User: The target is imidazole glycerol phosphate synthase subunit HisH from Shouchella clausii.

Target sequence: MIGIIDYGMGNLHSVSKALERLAIPYFISSDGEELAKAKALILPGVGAFPDAMNILTQTNVQPFLDNWVAENKPLLGICLGMQLLFESSNEHQPTAGLGYLPGRVERFSGTTAEGHAYKVPHMGWNKLEFHRPTPLTEGVPDGYVYFVHSYVVRTETDIVVASSDYYQSVPAIVQKGQVYGMQFHPEKSSTVGMALLKRFGQLVEGN

Starting nanobody, numbered sequentially: DVQLQASGGGSVQAGGSLRLSCVASQNISGIVLAGWYRQVPGSQRERVALIKSGGTIYAGSVEGRFTISRDNAKNSIYLQMNNLKPEDSAVYYCRALLTSDYWGQGTQVTVSS

The predicted pose of the binder on its target:
């Protein structure tokens, strides 16, 4: 059973519906004692990084997650939730993240090296480029996923499982141990997104 | 506007210890997080240790051997490195996140087998 963390910032409905379509058992909770009973957690998120971190700290979700990760239990961050897994963000103000993954979150510059302007946010369908096989991506077809973000992760190449190209390399899927992240919205990414969520559910059952 | 001065590196034999120090030019009581990172020439800088309000985080390769700490009164961040291995040889950089993200100039650690 997968626990979806409800901390007040995320489109829980879309994620829940995706899991229902995949027949993956799930529950939604804001309570660490209830979440501790899950086999894996999903940390969703939309909105601003500092707002999310403030809520996680004030509601004691952060200490619970720290212990969860220390016990090597599966955690998947989606969109903002992926970004929160990193050390820091400069969104609005310098803010410490959860720090489970090495790296930091910075805004797209909006200008190429040649001086040409480009649109921020990165919004729309973009192709995933898989860099190495992992259990999470086994059997997942090539294709496009849906992005909507103004801030991008800067991280070590050895944790980047898949990337997309948007005037720079964009880490799209990251993994270190049992900590996973997806910058796009798999719940809104049709065949590829559903395949990735299905694989995550299968890994949880097999463990 | 904040300067970080890293020191305490040097050469030691495997199994030895070193203590790295990072002294800030300004008060660090308000830092958001602090850390130590290391880089071998030709490689990306990798995280070694972080300290933040929620606690400390260590790279798996150094857990149990290294300890990060800070002393606000001395405006200092420390890395105690015990049971050093040749794989720990690198330039070590300290980091402090305050109003901006600040980095030290680095201090060389060399561990001989």
């Amino acid at each position: 059973m997968i626990g979806i963390i409800d901390y007040g910032m995320g489109n829980l409905h879309s994620v829940s519906k995706a899991l229902e379509r995949l027949a993956i058992p799930y529950f939604i909770s804001s309570d660490g004692e209830e979440l501790a009973k899950a086999k894996a957690l999903i940390l969703p998120g939309v909105g601003a990084f500092p707002d999310a971190m403030n809520i996680l700290t004030q509601t004691n979700v952060q200490p619970f997650l720290d212990n969860w990760v220390a016990e090597n239990k599966p955690l998947l961050g989606i969109c903002l939730g992926m970004q929160l897994l990193f050390e820091s963000s400069n969104e609005h103000q310098p803010t410490a993240g959860l720090g489970y993954l090495p790296g930091r979150v910075e805004r797209f510059s909006g200008t190429t090296a040649e001086g040409h302007a480009y649109k921020v946010p990165h919004m729309g369908w973009n192709k995933l480029e898989f860099h190495r096989p992992t259990p999470l991506t086994e059997g997942v077809p090539d294709g496009y996923v849906y992005f909507v973000h103004s801030y991008v992760v800067r991280t070590e190449t050895d944790i980047v499982v898949a990337s997309s190209d948007y005037y720079q390399s964009v880490p799209a899927i990251v993994q270190k141990g049992q900590v996973y992240g997806m910058q796009f919205h798999p719940e809104k990414s049709s065949t590829v997104g559903m395949a990735l969520l299905k694989r995550f559910g299968q890994l949880v059952e097999g463990n | 506007d904040v300067q970080l001065q890293a020191s305490g590196g040097g050469s030691v034999q495997a199994g030895g210890s070193l203590r790295l120090s990072c002294v800030a030019s300004q008060n660090i009581s308000g830092i958001v997080l602090a850390g130590w990172y290391r880089q071998v020439p030709g490689s990306q800088r990798e995280r070694v240790a972080l300290i933040k309000s929620g606690g400390t985080i260590y790279a798996g390769s150094v857990e149990g051997r290294f300890t990060i700490s800070r002393d606000n009164a001395k405006n200092s961040i420390y890395l105690q490195m015990n049971n050093l291995k040749p794989e720990d040889s690198a330039v070590y950089y300290c980091r402090a996140l305050l109003t901006s993200d600040y980095w030290g100039q680095g201090t060389q650690v060399t561990v001989s087998s």

Reply: All structures and binding outcomes here are computed predictions, not measurements.

User: What do L97N, L98M and D101W do in the binder's CDR3?

Reply: They are predicted to impair binding severely. Binder Leu97 originally rests against target Pro94, while positions 98 and 101 only graze the target. Losing that nonpolar contact may matter, but the variant has no reliable pose to examine.

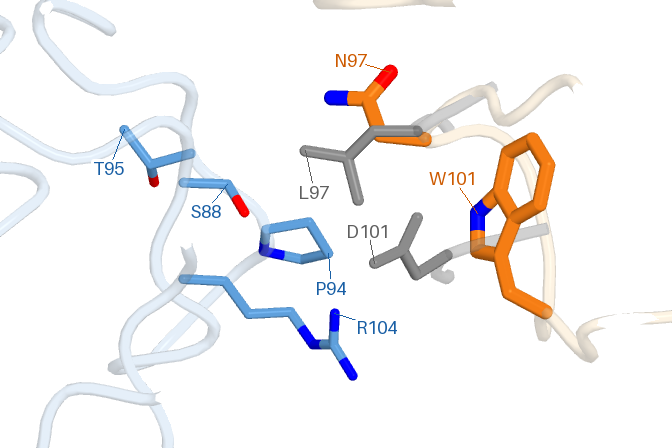
L97N and D101W overlaid on the earlier pose near target Pro94 and Arg104, with old side chains gray, new ones orange and target residues blue. Here and below, any dashes link polar atoms that lie close in one sampled model; the discussion ignores those that don't recur across predictions.

User: What about K52R and S53P in CDR2, with L97F?

Reply: Predicted binding is stronger, and this becomes the template. Where Lys52 hardly reached the target, Arg52 forms a salt bridge with its helical Asp66, packs on Ala96 and hydrogen-bonds to the target's Leu98 backbone. Binder Pro53 gains a backbone hydrogen bond to target Gln62, and Phe97 covers target Ser88 as well as Pro94. Arginine's broad charged tip plausibly suits bridging helix and loop, though no edit can be credited alone.

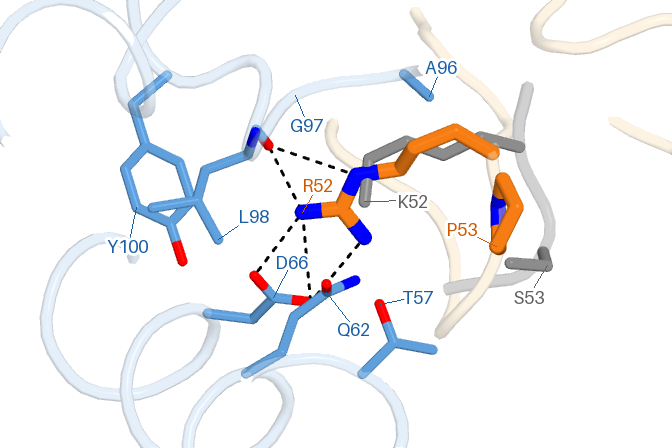
K52R and S53P near target Gln62, Asp66, Ala96 and Leu98.

User: And P53Y, F97V and L98W on that template?

Reply: Predicted affinity falls. Binder Tyr53 trades the Gln62 hydrogen bond for packing on target Thr57. Val97 loses steady contact, probably being too short, and Trp98 still only brushes target Pro94.

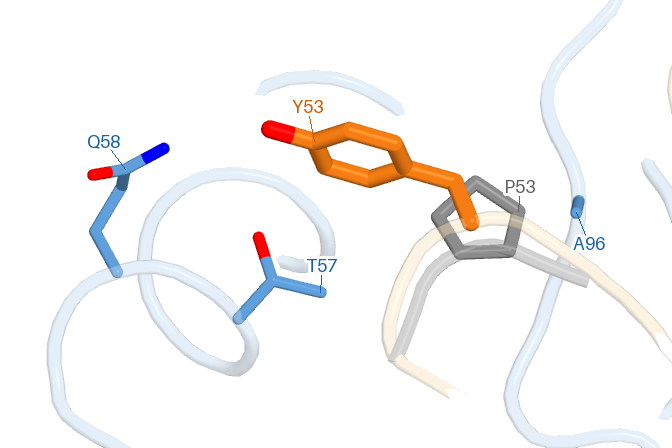
P53Y near target Thr57, Gln58 and Ala96.

User: How do R52I, P53G and F97L fare?

Reply: The predicted effect is negative. Binder Ile52 keeps the packing on target Ala96, but its hydrocarbon side chain cannot supply the salt bridge or hydrogen bond. Gly53 lets go of the Gln62 bond, and Leu97 lies against target Pro94 and Thr95, leaving Ser88.

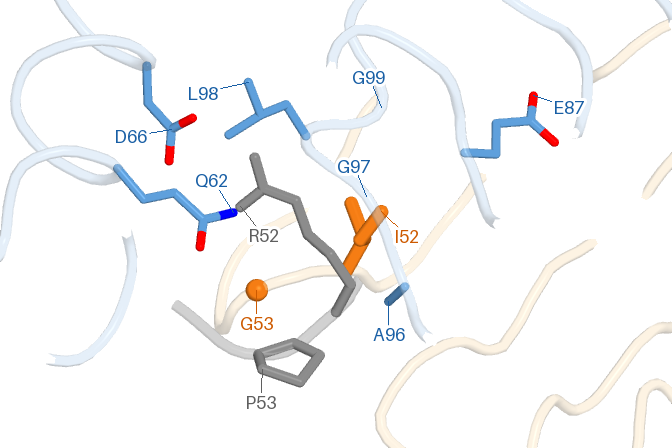
R52I and P53G near target Gln62, Asp66 and Ala96.

User: What happens with G30S in CDR1, plus L98I and T99K in CDR3?

Reply: They are expected to help, and all three join the template. The contacts don't explain why: binder position 30 has no steady partner before or after, and 98 and 99 still just skim target Pro94.

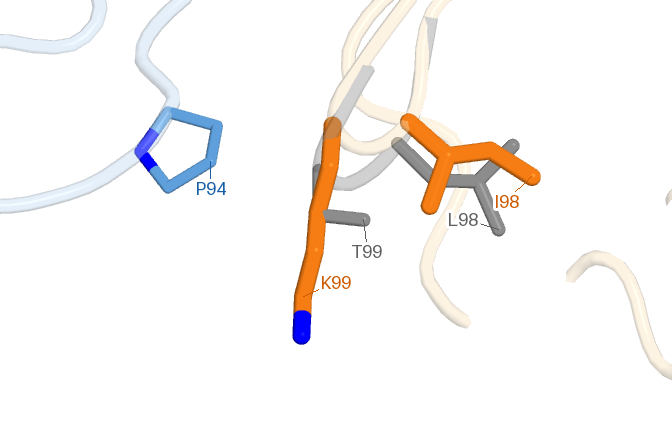
T99K and L98I beside target Pro94.

User: What of L33Y, I57E and R95I, one in each CDR?

Reply: Predicted binding is far weaker, with no dependable pose. In the template, binder Leu33 packs on target Glu87 and Ala96, Ile57 on Gly99 and Tyr100, and Arg95 pairs with Glu87. Removing that positive charge while making position 57 acidic probably suits this acidic patch poorly.

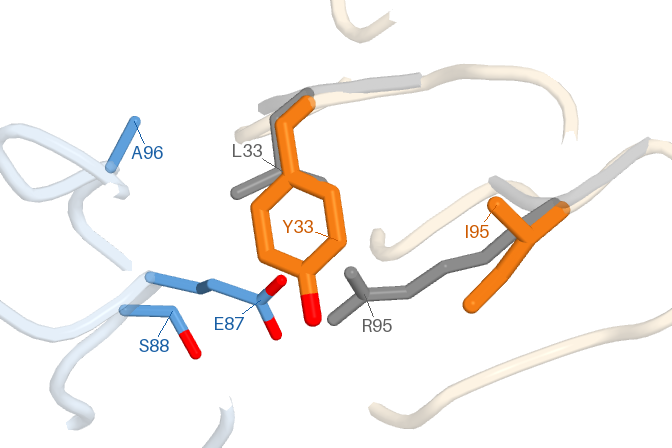
L33Y and R95I overlaid on the earlier pose near target Glu87, Ser88 and Ala96.

User: Suppose the edits are P53L, G54H and K99Y?

Reply: Predicted affinity falls sharply. Binder Leu53 loses the Gln62 bond and finds no steady replacement. His54 reaches target Thr57, while Tyr99 stays peripheral. The CDR2 turn may depend on proline's rigidity and glycine's unusual backbone freedom.

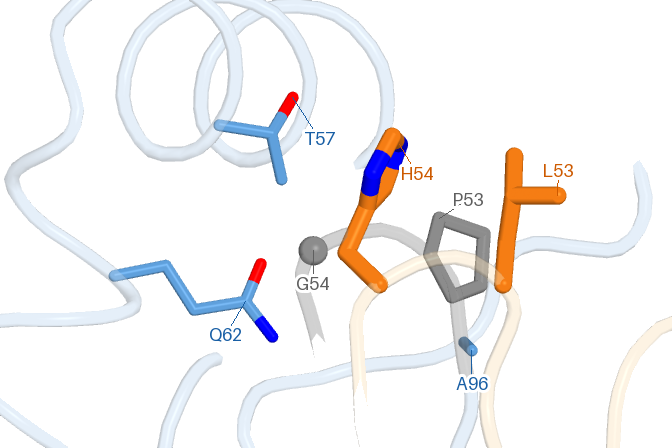
G54H and P53L near target Thr57, Gln62 and Ala96.

User: How about V32I, F97I and D101N?

Reply: These are expected to hurt. Binder Ile32 covers the same target stretch as valine, Pro94 to Ala96. Ile97 keeps target Ser88 but loses Pro94, and neutral Asn101 gives up the salt bridge that Asp101 makes with target Arg104 in this template. Either loss could contribute.

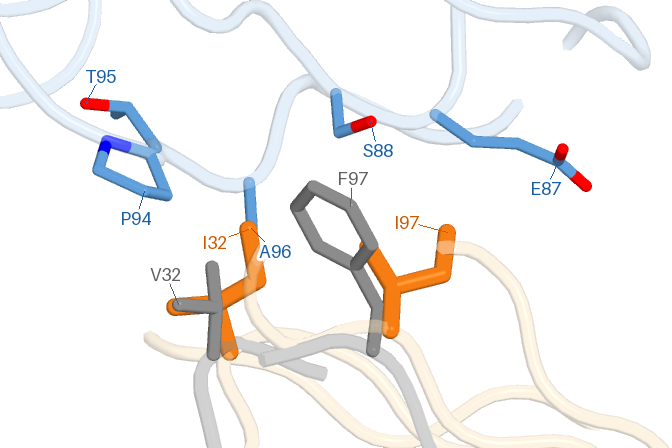
V32I and F97I near target Ser88, Pro94, Thr95 and Ala96.

User: And L33K, R52S and K99I?

Reply: The predicted effect is strongly negative, and no trustworthy pose emerges. Serine is likely too short to replace binder Arg52's links to target Asp66 and Leu98, while lysine puts a charge where Leu33 packed on Glu87 and Ala96. Position 99 had little contact to lose.

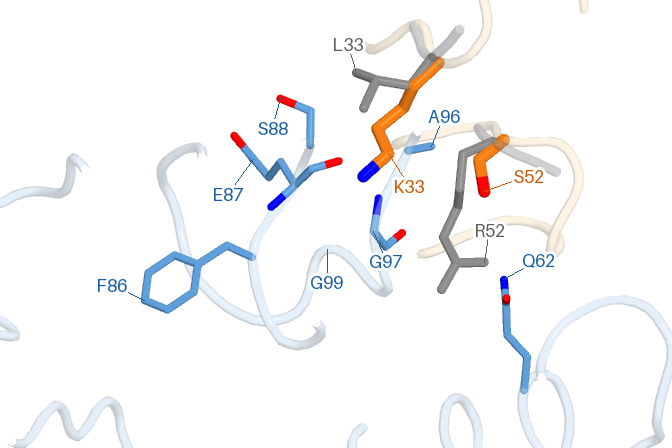
L33K and R52S overlaid on the earlier pose near target Gln62, Glu87 and Ala96.

User: What does L33F do alone?

Reply: It is predicted to improve binding and is carried into the template. Binder Phe33 packs on target Glu87 and Ser88, where leucine touched Glu87 and Ala96. Binder Phe97 also swaps target Pro94 for Arg104, and Ile57 loses Gly99. This gain belongs to a single edit, perhaps because a flat ring fits this loop surface better.

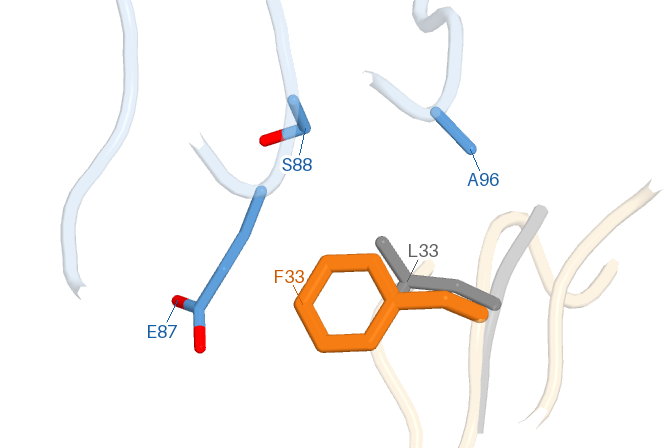
L33F near target Glu87, Ser88 and Ala96.

User: What if F33L is combined with F97L and I98L?

Reply: Predicted binding is weaker. Binder Leu33 touches target Ala96 and Leu97 touches Pro94, giving up the rings' packing on Glu87, Ser88 and Arg104. Position 98 stays marginal. This agrees with the preference for phenylalanine at 33.

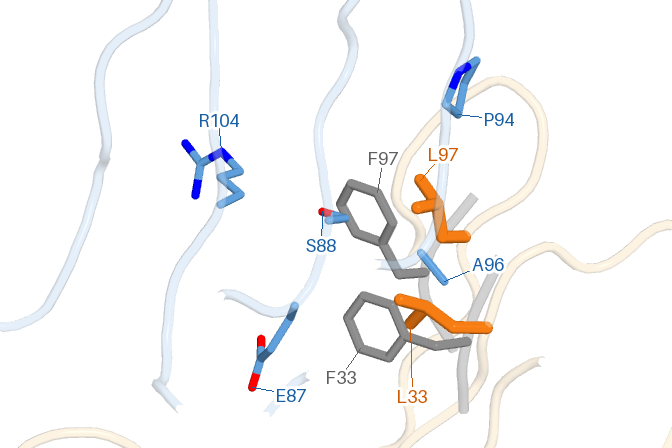
F33L and F97L near target Glu87, Ser88, Pro94, Ala96 and Arg104.

User: How do R52A, F97L and I98P compare?

Reply: They are expected to hurt badly. Binder Ala52 retains none of arginine's contacts, and the nanobody docks differently, with Leu97 against target Asp66, Asn67 and Ala70, and Pro98 against Ala70 and Glu71. Arg52 may help fix the orientation, though CDR3 changes too.

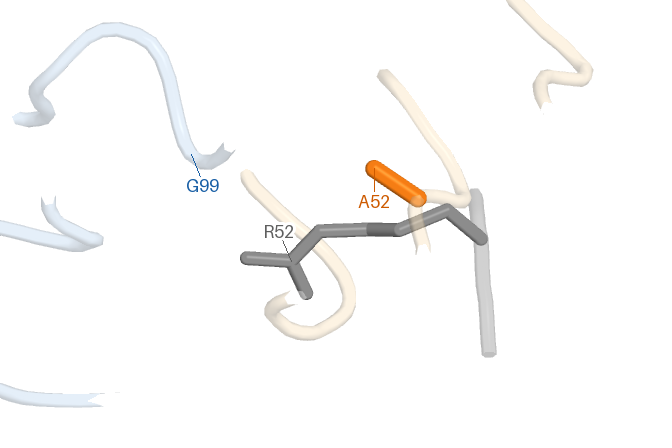
R52A near target Gly99, with the old binder overlaid on the new pose.

User: What about G55R, T56D and R95A?

Reply: Predicted affinity drops steeply, leaving no credible pose. Alanine cannot make binder Arg95's salt bridge to target Glu87. Positions 55 and 56 had only slight contact, but an aspartate at 56 could be repelled by nearby target Asp66.

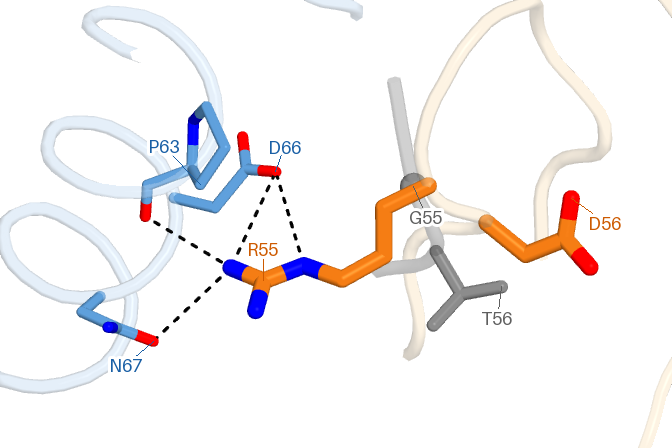
G55R and T56D near target Pro63, Asp66 and Asn67.

User: And V32H, P53S and G54L?

Reply: These are predicted to impair binding greatly, and the pose shifts. Binder His32 keeps only Ala96 of valine's target partners, and Ser53 loses the Gln62 bond. Leu54 packs on target Pro63 and Asp66, where glycine barely made contact, so its bulk may displace the binder.

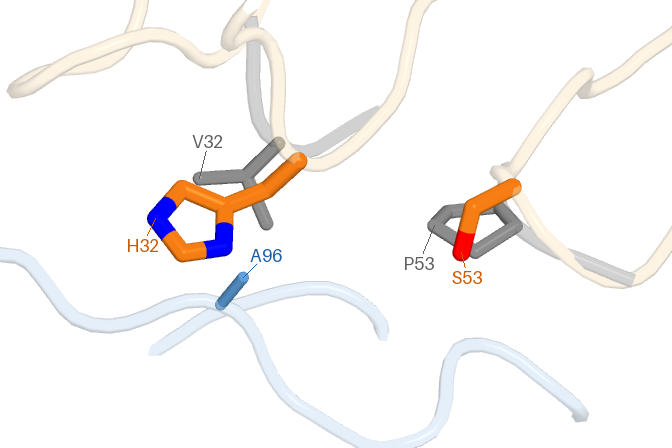
V32H and P53S near target Ala96, with the old binder overlaid on the new pose.

User: What comes of P53T, G54R and F97I?

Reply: Predicted binding is much weaker. Binder Arg54 hydrogen-bonds to target Thr57 and Asn60, packs on Thr57 and Pro63, and takes over the Gln62 bond that Thr53 loses. Ile97 keeps phenylalanine's partners. However, binder Phe33 loses target Ser88 and Arg52 loses Ala96, suggesting that the new contacts come at the expense of the existing fit.

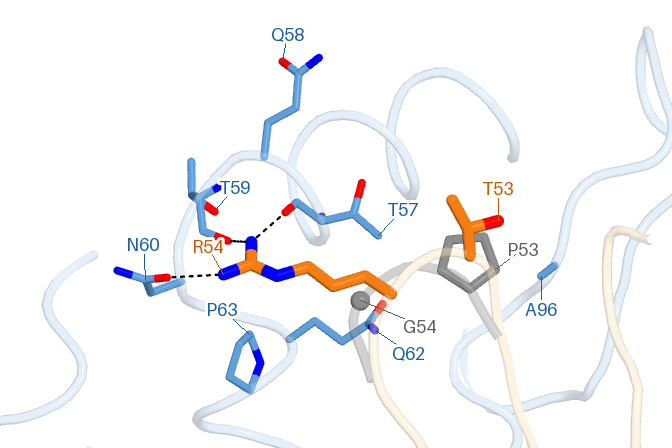
G54R and P53T near target Thr57, Asn60, Gln62 and Pro63.

User: Which design is best overall?

Reply: The template carrying G30S, L33F, K52R, S53P, L97F, L98I and T99K. It has a confidently modelled interface and far stronger predicted binding than the start.

Its sequence: DVQLQASGGGSVQAGGSLRLSCVASQNISSIVFAGWYRQVPGSQRERVALIRPGGTIYAGSVEGRFTISRDNAKNSIYLQMNNLKPEDSAVYYCRAFIKSDYWGQGTQVTVSS

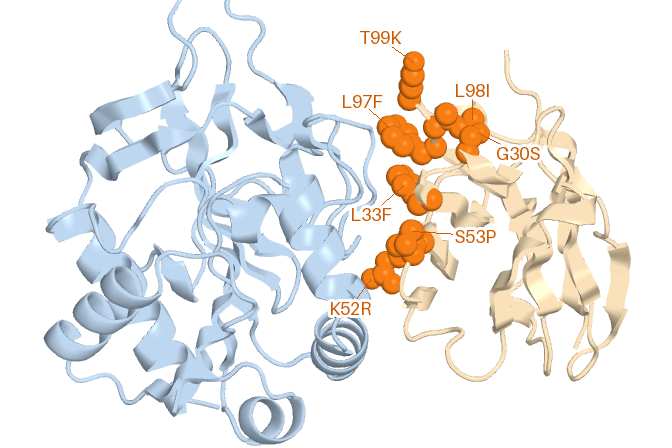
The whole final complex, with the target pale blue, the binder pale orange and side chains that differ from the start as orange spheres.

User: What does this target want from a binder?

Reply: The predictions favor positive charge facing its acidic residues: binder Arg95 and framework Arg47 at target Glu87, and Arg52 at Asp66. They favor nonpolar packing around those pairs, with binder Val32 on target Pro94 to Ala96, Ile57 on Tyr100, Phe33 on Glu87 and Ser88, and Phe97 on Ser88 and Arg104. Beside the target's Gln62 helix, they favor binder Pro53 followed by Gly54.

They disfavor replacing Arg52 or Arg95, adding bulk at 54, and exchanging either phenylalanine for an aliphatic residue. Only Phe33's benefit is isolated, so the other preferences remain inferences from contacts and combined edits.